Researcher: The target is a glycosyl transferase family 1 domain-containing protein from Alicyclobacillaceae: MNILIVLPPNNPSGGNWTYSGRLQRGLEPQGIHIKRLALDEVTPEDYQAADIIHSYNAYLTGRQVAPIAKQYSKPMVLTMTGTDVNEHLKHPETRPSMVEAVEYASAIVCLTDAAVQNLAEVYPAASGKAMTINLGIDLPQGAGKSRADFGISDDEFVFLLVAGIRPVKRPLNALEPLAKVHEKFPQVRFLLAGQNLDAKLFAEIETAFGKHAEFARYLGGIPYEEIADLYRAADVVMNTSSSEGLSHALLEAMSLGRAILASNVPGNRDLIQDGVNGFLYSDGDELVEKASLLCTDEAALVKVSEGALETIREHYSLERELAAFRKMYQDVVEKKVCGAK

The starting design is a 93-residue minibinder: GEEEFKKVLYNFREVALTLLLMVYDPAERDGYELLEDLVEAFKEYVDAEDDEEKRKELEDYMENIINTLYEILKDLYGDDLEELMEALEEIRN

Predicted structure:
Amino acid sequence: MNILIVLPPNNPSGGNWTYSGRLQRGLEPQGIHIKRLALDEVTPEDYQAADIIHSYNAYLTGRQVAPIAKQYSKPMVLTMTGTDVNEHLKHPETRPSMVEAVEYASAIVCLTDAAVQNLAEVYPAASGKAMTINLGIDLPQGAGKSRADFGISDDEFVFLLVAGIRPVKRPLNALEPLAKVHEKFPQVRFLLAGQNLDAKLFAEIETAFGKHAEFARYLGGIPYEEIADLYRAADVVMNTSSSEGLSHALLEAMSLGRAILASNVPGNRDLIQDGVNGFLYSDGDELVEKASLLCTDEAALVKVSEGALETIREHYSLERELAAFRKMYQDVVEKKVCGAK
Amino acid sequence: GEEEFKKVLYNFREVALTLLLMVYDPAERDGYELLEDLVEAFKEYVDAEDDEEKRKELEDYMENIINTLYEILKDLYGDDLEELMEALEEIRN
């Protein structure tokens, strides 16, 4: 099976090249041959050799690829990458140029359920061929750093918050509750990692952490190639946010089998089922209760850690993303009826 | 004024969304998250029309976000994204 992926010509280092590169590397070993070209580099021979033409971004590429795919009688797939479904398809100046692509596509991939919903709202006729394929977690393996390299001894139980220092993340909200847990369980530590993104909040954090220096530390920003080592060094990864969409830090921690303790806000509730793949807390007392459970009950810790791995495997793994694309490509090729899903 | 700020913010958002597709690097992710914080803060600013104290707090908050975004995007993209950098500089001033 030969797939031609067509990418925007003015974005050679952008996310579209990263997304399609992961897809190519993952599916080539499975017998799906992928050629990736910028729109302005695609030749007539490339279009003719393809079994499927896969366009990234309906506005930047899809609107130009669709008439060509139609001319060659090739099925086309669209991946909606954000601006096309959220902005361009809604604007009267850009929408008309996208209609042929949206209608000709045999399948439309969106990166989130929200994008599928948005497409259904702005272009209901396309909803029957729209699907969600979440981006899989593709976390670097790490640089081989140990707990000792982060200043963590073998007898410490670490609660880790990975977040850019910004008010929405509420990094101080866990400090006093975890101080109470530390009073009862002296092995408990609280580590904060992330870039300083708000100078006023950071000054407050320095002051408050200084008062709790026996158990709480700010680690600064951690290079992305090392972040997996830090997650592995921690026992529990936290989220303290007042608002979340889909927390990448939580997904990354879950992919490494870390137990999760997260604030009970809508975005976190979409990811975490309390007591199954992590714990949710609504206030400081619940935080104390669930942190105390996690640091004293190995069975509870193992249960939610295994649930976290299963959630990633089923919904957010690169392997699941690749399997979903492989199935979609097979379904598109196997369809005999024009415009069939 | 408010109307000028709203126009600059929407133009900046449009440019940023066109240039900053989905990002994977933590620094680019931080920039994207701050941009979303700015948009939400502006929505709250518009909704707080009759509350001068809240509007002042939100103005200070948005100014801090803009200054931080400017430095992040300058470090990540530098002169390669002149349009985006110019838009940020207009908002910052």
């Amino acid at each position: 099976m030969n797939i031609l992926i067509v990418l925007p010509p003015n974005n050679p280092s952008g996310g579209n090249w990263t997304y399609s590169g992961r897809l190519q590397r993952g599916l080539e070993p499975q017998g799906i041959h992928i050629k990736r070209l910028a729109l302005d580099e695609v030749t007539p021979e490339d279009y003719q050799a393809a079994d499927i033409i896969h366009s990234y971004n309906a506005y930047l590429t899809g609107r130009q690829v669709a008439p060509i795919a139609k001319q060659y009688s090739k099925p086309m797939v669209l991946t909606m990458t954000g601006t096309d479904v959220n902005e361009h398809l809604k604007h009267p100046e850009t929408r008309p140029s996208m209609v042929e692509a949206v209608e000709y596509a045999s399948a439309i991939v969106c990166l989130t359920d929200a994008a599928v919903q948005n497409l259904a709202e702005v272009y209901p006729a396309a909803s029957g061929k729209a699907m969600t394929i979440n981006l899989g977690i593709d976390l670097p393996q790490g640089a081989g750093k140990s707990r000792a390299d982060f200043g963590i001894s073998d007898d410490e139980f670490v609660f880790l918050l990975v977040a850019g220092i910004r008010p929405v993340k509420r990094p101080l909200n866990a400090l006093e509750p975890l101080a109470k847990v530390h009073e009862k369980f002296p092995q408990v530590r609280f580590l904060l990692a992330g870039q300083n993104l708000d100078a006023k909040l950071f000054a407050e954090i320095e002051t408050a952490f200084g008062k709790h220096a026996e158990f709480a530390r700010y680690l600064g920003g951690i290079p992305y190639e090392e972040i997996a080592d830090l997650y592995r060094a921690a026992d529990v990864v936290m989220n303290t946010s007042s608002s979340e969409g889909l927390s990448h830090a939580l997904l990354e921690a879950m992919s490494l089998g870390r137990a999760i303790l997260a604030s009970n806000v809508p975005g976190n509730r979409d990811l975490i089922q309390d007591g199954v793949n992590g714990f949710l807390y609504s206030d400081g007392d619940e935080l104390v209760e669930k942190a105390s459970l996690l640091c004293t009950d190995e069975a509870a810790l193992v249960k939610v850690s295994e649930g976290a791995l299963e959630t990633i495997r089923e919904h957010y793994s690169l392997e699941r993303e690749l399997a979903a694309f492989r199935k979609m490509y097979q379904d598109v090729v196997e369809k005999k009826v024009c415009g069939a899903k | 004024g408010e109307e000028e700020f709203k126009k600059v913010l929407y133009n900046f958002r449009e440019v940023a969304l066109t240039l900053l597709l989905m990002v994977y690097d933590p620094a680019e992710r931080d920039g994207y998250e701050l941009l979303e914080d700015l948009v939400e803060a502006f929505k709250e600013y518009v909704d707080a029309e009759d509350d001068e104290e809240k509007r002042k707090e939100l103005e200070d908050y948005m100014e801090n976000i803009i200054n931080t975004l400017y430095e992040i995007l300058k470090d990540l993209y530098g002169d390669d994204l002149e349009e985006l950098m110019e838009a940020l500089e207009e908002i910052r001033n």

What does the site look like?

Modeller: The binder's first helix meets target Glu87 and Tyr19, and the following loop reaches Tyr224. Its second helix forms salt bridges with target Arg166 and Glu252 and, with the third, covers Leu197. All structures and binding effects here are computed, and would take experiments to confirm.

Researcher: What does L21E do? Binder Leu21, in the first helix, only grazes target Gly15 and Asn16.

Modeller: Computed binding goes up, making this the best design so far. Glu21 hydrogen-bonds to target Asn57, Thr81 and Thr83, probably satisfying polar groups that leucine cannot.

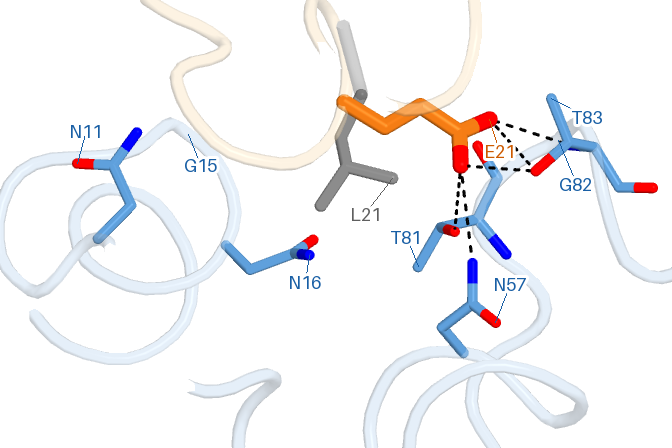
L21E near target Asn57, Thr81 and Thr83, with the old side chain gray, the new one orange and target residues blue. The close-ups each come from a single predicted structure, whose polar contacts are dashed; the text counts only contacts that most of the models share.

Researcher: Keeping Glu21, what about P26V? This loop proline rests against target Tyr224.

Modeller: It is predicted to be strongly deleterious. The mutant cannot be placed reliably; proline's rigidity may help shape the loop.

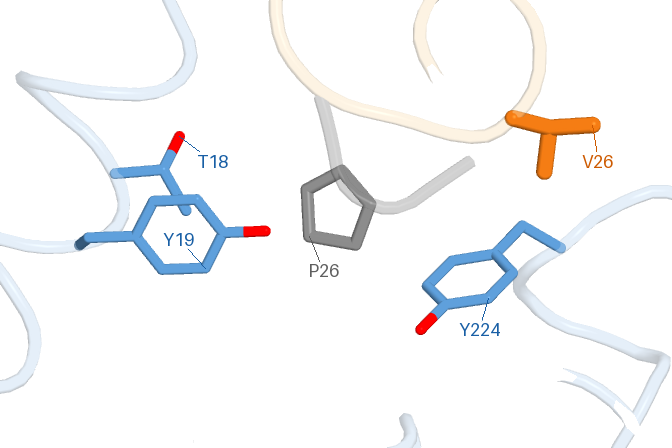
P26V laid onto the earlier pose, near target Thr18, Tyr19 and Tyr224.

Researcher: And L34I? Leu34, in the second helix, lightly touches target Arg166 and Leu197.

Modeller: Computed binding goes down sharply, with no dependable pose. Those light contacts hardly explain it, though isoleucine's branching near the backbone may suit the helix less.

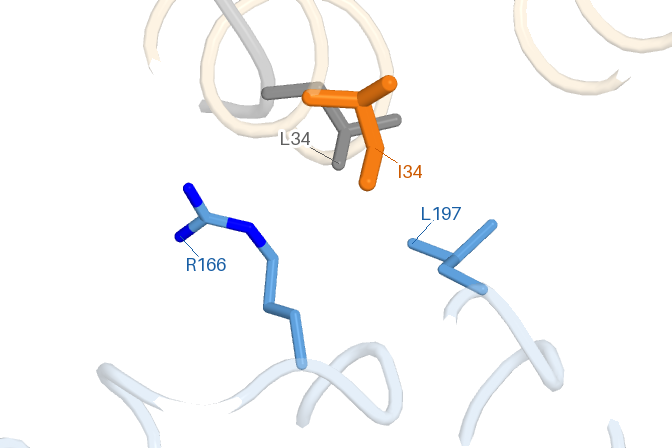
L34I beside target Arg166 and Leu197.

Researcher: How about M22N/D37Y? First-helix Met22 now skims target residues including Pro9, Asn11 and Gly15, while second-helix Asp37 salt-bridges target Arg166.

Modeller: The pair is predicted to be strongly deleterious, and its placement is uncertain. Losing the salt bridge is a plausible cause, but either swap could be responsible.

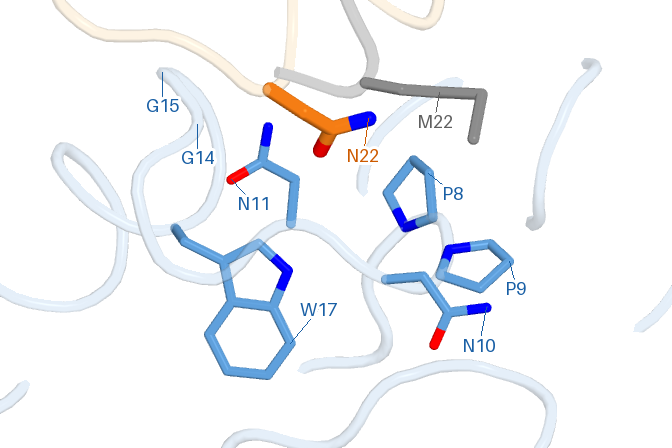
M22N near target Pro9, Asn11 and Gly15.

Researcher: What about Y24Q/T68I? Loop residue Tyr24 contacts target Gly15 and hydrogen-bonds to Tyr19. Third-helix Thr68 lies against target Leu197.

Modeller: This mutant is predicted to be neutral and is not kept. Gln24 still bonds to Tyr19 and Ile68 still meets Leu197, although binder Glu21 loses its bond to target Asn57. Similar contacts may explain the tie, or opposing effects may cancel.

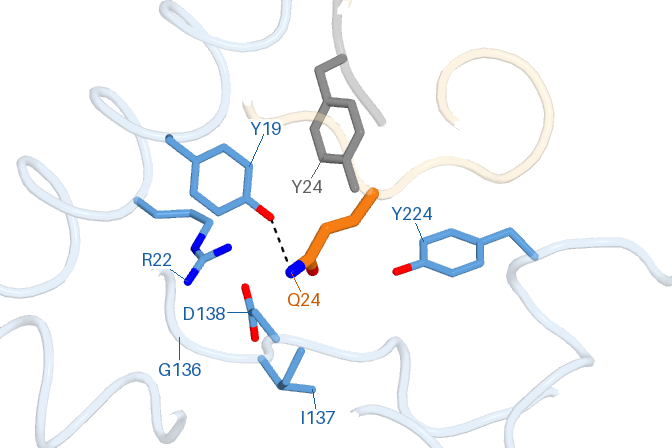
Y24Q near target Tyr19 and Tyr224, with the old binder laid onto the new pose.

Researcher: And R13K/R29S? First-helix Arg13 pairs with target Glu87. Second-helix Arg29 pairs with target Glu252 and leans on His248.

Modeller: Computed binding goes down, and the pose is unresolved. Lysine keeps the charge while serine gives up both charge and reach, but their effects cannot be separated here.

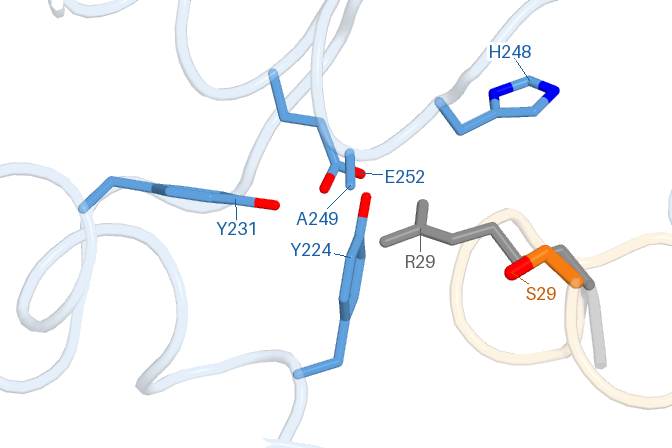
R29S near target His248 and Glu252.

Researcher: What does D37W do, at the aspartate paired with target Arg166?

Modeller: It is predicted to be strongly deleterious. No reliable arrangement emerges, probably because a bulky, uncharged ring cannot replace the carboxylate facing arginine.

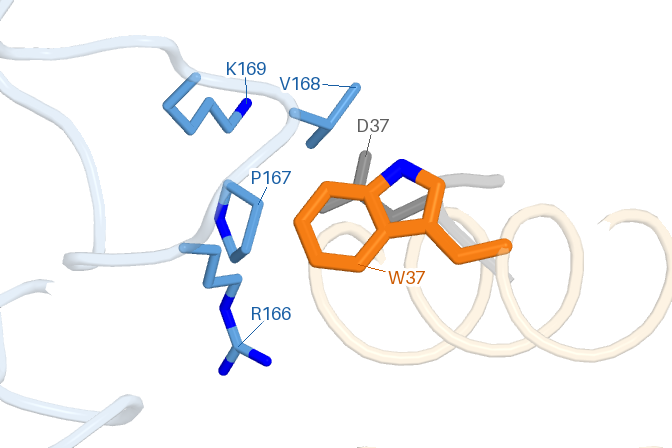
D37W near target Arg166 and Lys169.

Researcher: And L34D, at the leucine that brushes target Arg166 and Leu197?

Modeller: Computed binding drops steeply, leaving no trustworthy pose. With isoleucine also disfavored, this position may need leucine's particular shape as well as its hydrophobicity.

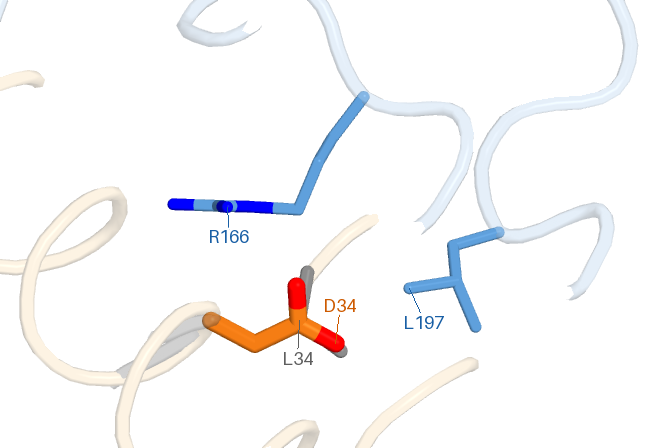
L34D laid onto the earlier pose, beside target Arg166 and Leu197.

Researcher: What about T68M, where threonine meets target Leu197?

Modeller: That swap is predicted to be deleterious. Its contacts are uncertain; the longer side chain may fit this spot less well.

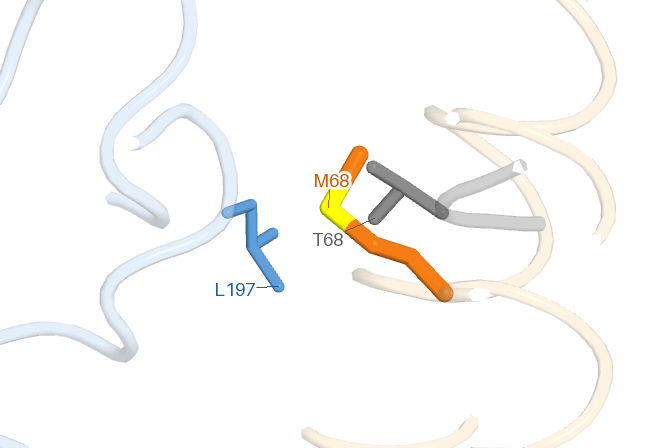
T68M beside target Leu197.

Researcher: And P26M/D37W, replacing the proline against target Tyr224 and the aspartate paired with Arg166?

Modeller: Computed binding goes far down, without a credible placement. D37W alone already carries a large predicted penalty, so this says little about methionine.

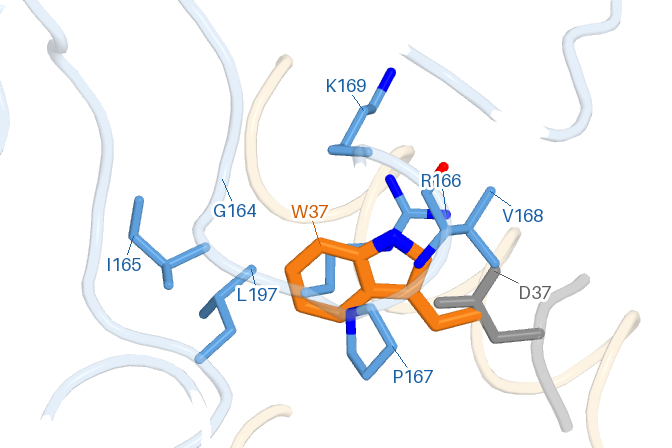
D37W laid onto the earlier pose, near target Arg166, Pro167 and Lys169.

Researcher: What does T68I do alone, at that contact with target Leu197?

Modeller: It is predicted to be deleterious. Ile68 still touches Leu197, so the contacts do not explain why. The neutral result for Y24Q/T68I now suggests that Gln24 offsets a cost from Ile68.

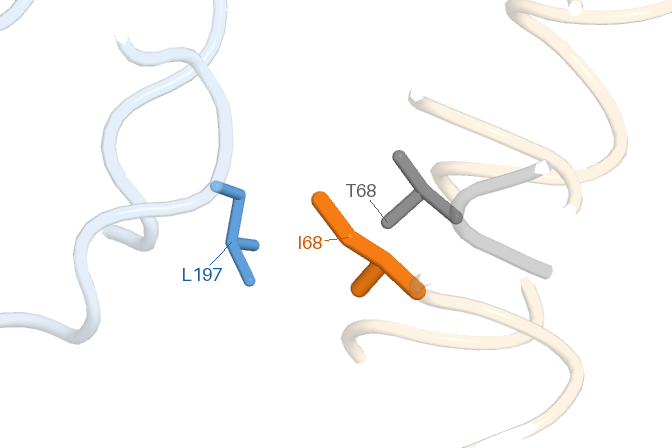
T68I beside target Leu197.

Researcher: How about L17F/M22H? First-helix Leu17 sits against target Thr83, and Met22 skims the stretch around target Asn11.

Modeller: Computed binding is about unchanged, so the L21E mutant remains the best design so far. Phe17 keeps the Thr83 contact, His22 finds no steady partner, and Glu21 loses its bonds to Thr83. What compensates for that loss is unclear.

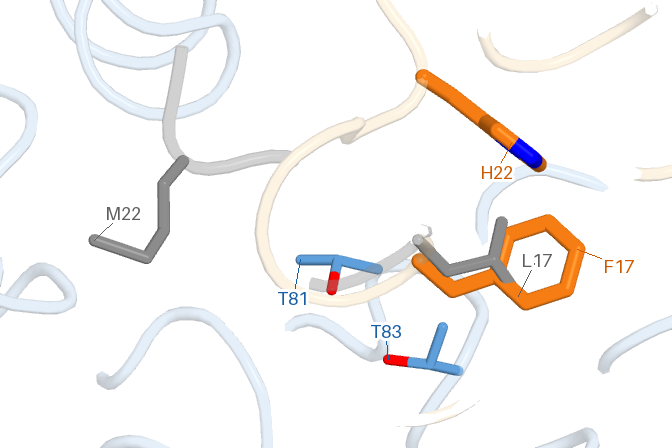
L17F/M22H with target Thr81 and Thr83, the old binder laid onto the new pose.

Researcher: And M22Y/Y24Q, changing that same methionine and the tyrosine bonded to target Tyr19?

Modeller: This pair is predicted to be strongly beneficial, and both swaps join Glu21. Tyr22 rests on target Asn11 and hydrogen-bonds to the backbone of Pro9, while its own backbone bonds to that of Gly15. Gln24 makes a backbone hydrogen bond to target Tyr19.

The pose shifts too. Binder Tyr10 gains target Glu93 and Thr94, and binder Arg13 gains His91. Binder Leu17 leaves target Thr83, Glu21 loses its bond to that residue's backbone, and binder Tyr61 leaves Pro167. A snugger seat for the first helix may explain the gain, but neither swap can take sole credit.

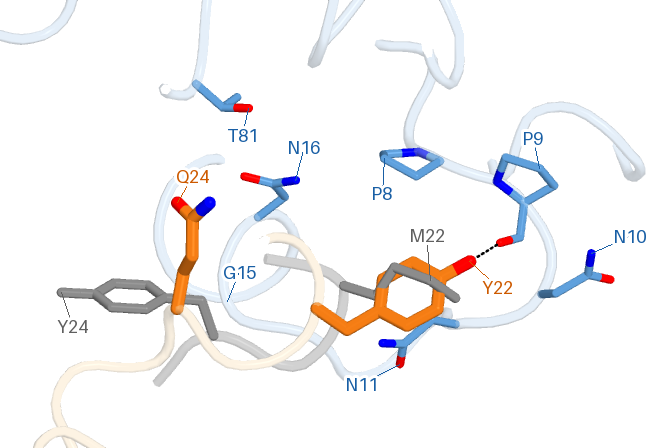
M22Y/Y24Q with target Pro9, Asn11 and Gly15.

Researcher: From there, what does Y10F do? That first-helix tyrosine now lies against target Glu93 and Thr94.

Modeller: Computed binding goes up, giving a new best design so far. Phe10 keeps those contacts and adds target His91, while binder Glu14 gains a hydrogen bond to target His88. Without its hydroxyl, the ring may settle more closely.

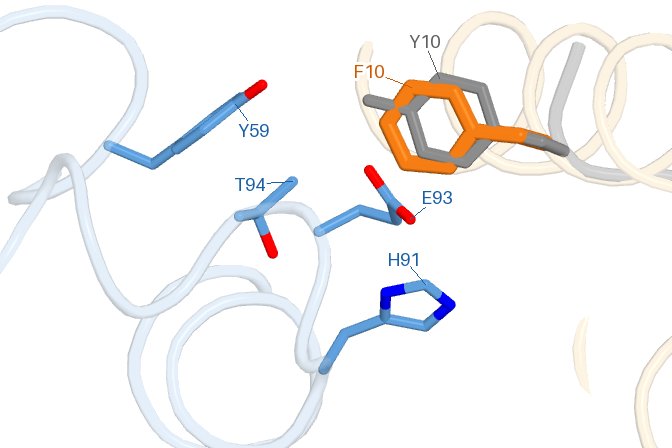
Y10F near target His91, Glu93 and Thr94.

Researcher: And E14I? Glu14, a helical turn along, hydrogen-bonds to target Tyr59 and His88.

Modeller: It is predicted to be strongly deleterious. Ile14 touches target Glu87 in a shifted pose. Binder Glu21 and Tyr22 gain contacts, but Phe10 loses target Glu93 and Thr94, and Arg13 loses His91. Glutamate's hydrogen bonds probably anchor this end of the helix.

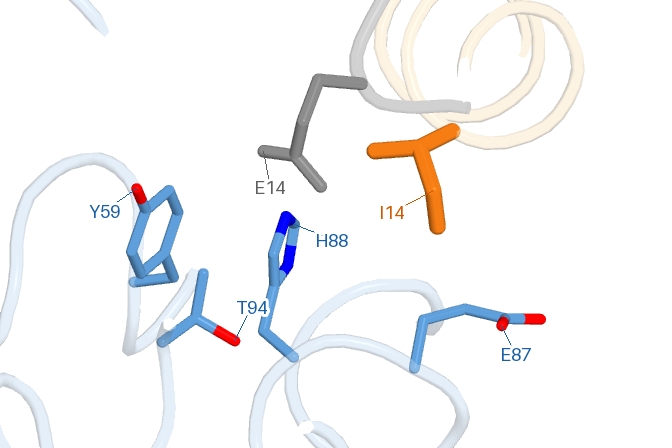
E14I near target Tyr59, Glu87 and His88.

Researcher: Which design is best overall?

Modeller: Y10F/L21E/M22Y/Y24Q, with a confidently modelled interface and computed binding far above the start: GEEEFKKVLFNFREVALTLLEYVQDPAERDGYELLEDLVEAFKEYVDAEDDEEKRKELEDYMENIINTLYEILKDLYGDDLEELMEALEEIRN

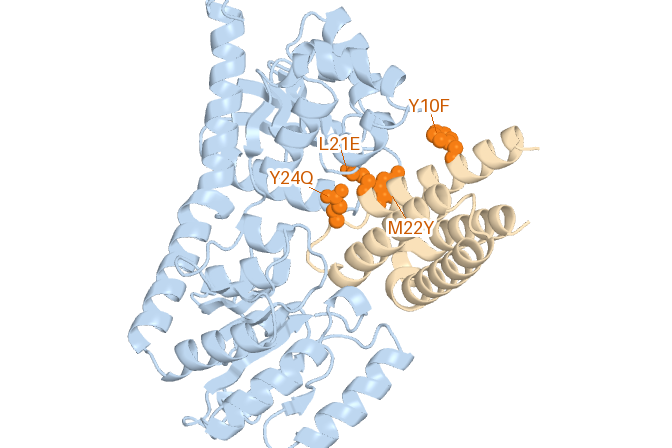
The final complex, with the target pale blue, the binder pale orange and side chains that differ from the start as orange spheres.

Researcher: What does this target want from a binder?

Modeller: Along the first helix, the predictions favor glutamate at 21 for target Asn57, Thr81 and Thr83, glutamate at 14 for Tyr59 and His88, and phenylalanine at 10 against His91, Glu93 and Thr94. Binder Tyr22 and Gln24 are favored together.

They also favor complementary charges: Asp37 facing target Arg166 and, on evidence from a paired swap only, Arg13 and Arg29 facing Glu87 and Glu252. Keep the binder's loop Pro26, along with Leu34 and Thr68 around target Leu197. Avoid trading the anchoring acids for hydrophobic side chains, or assuming that a swap as small as leucine to isoleucine is harmless.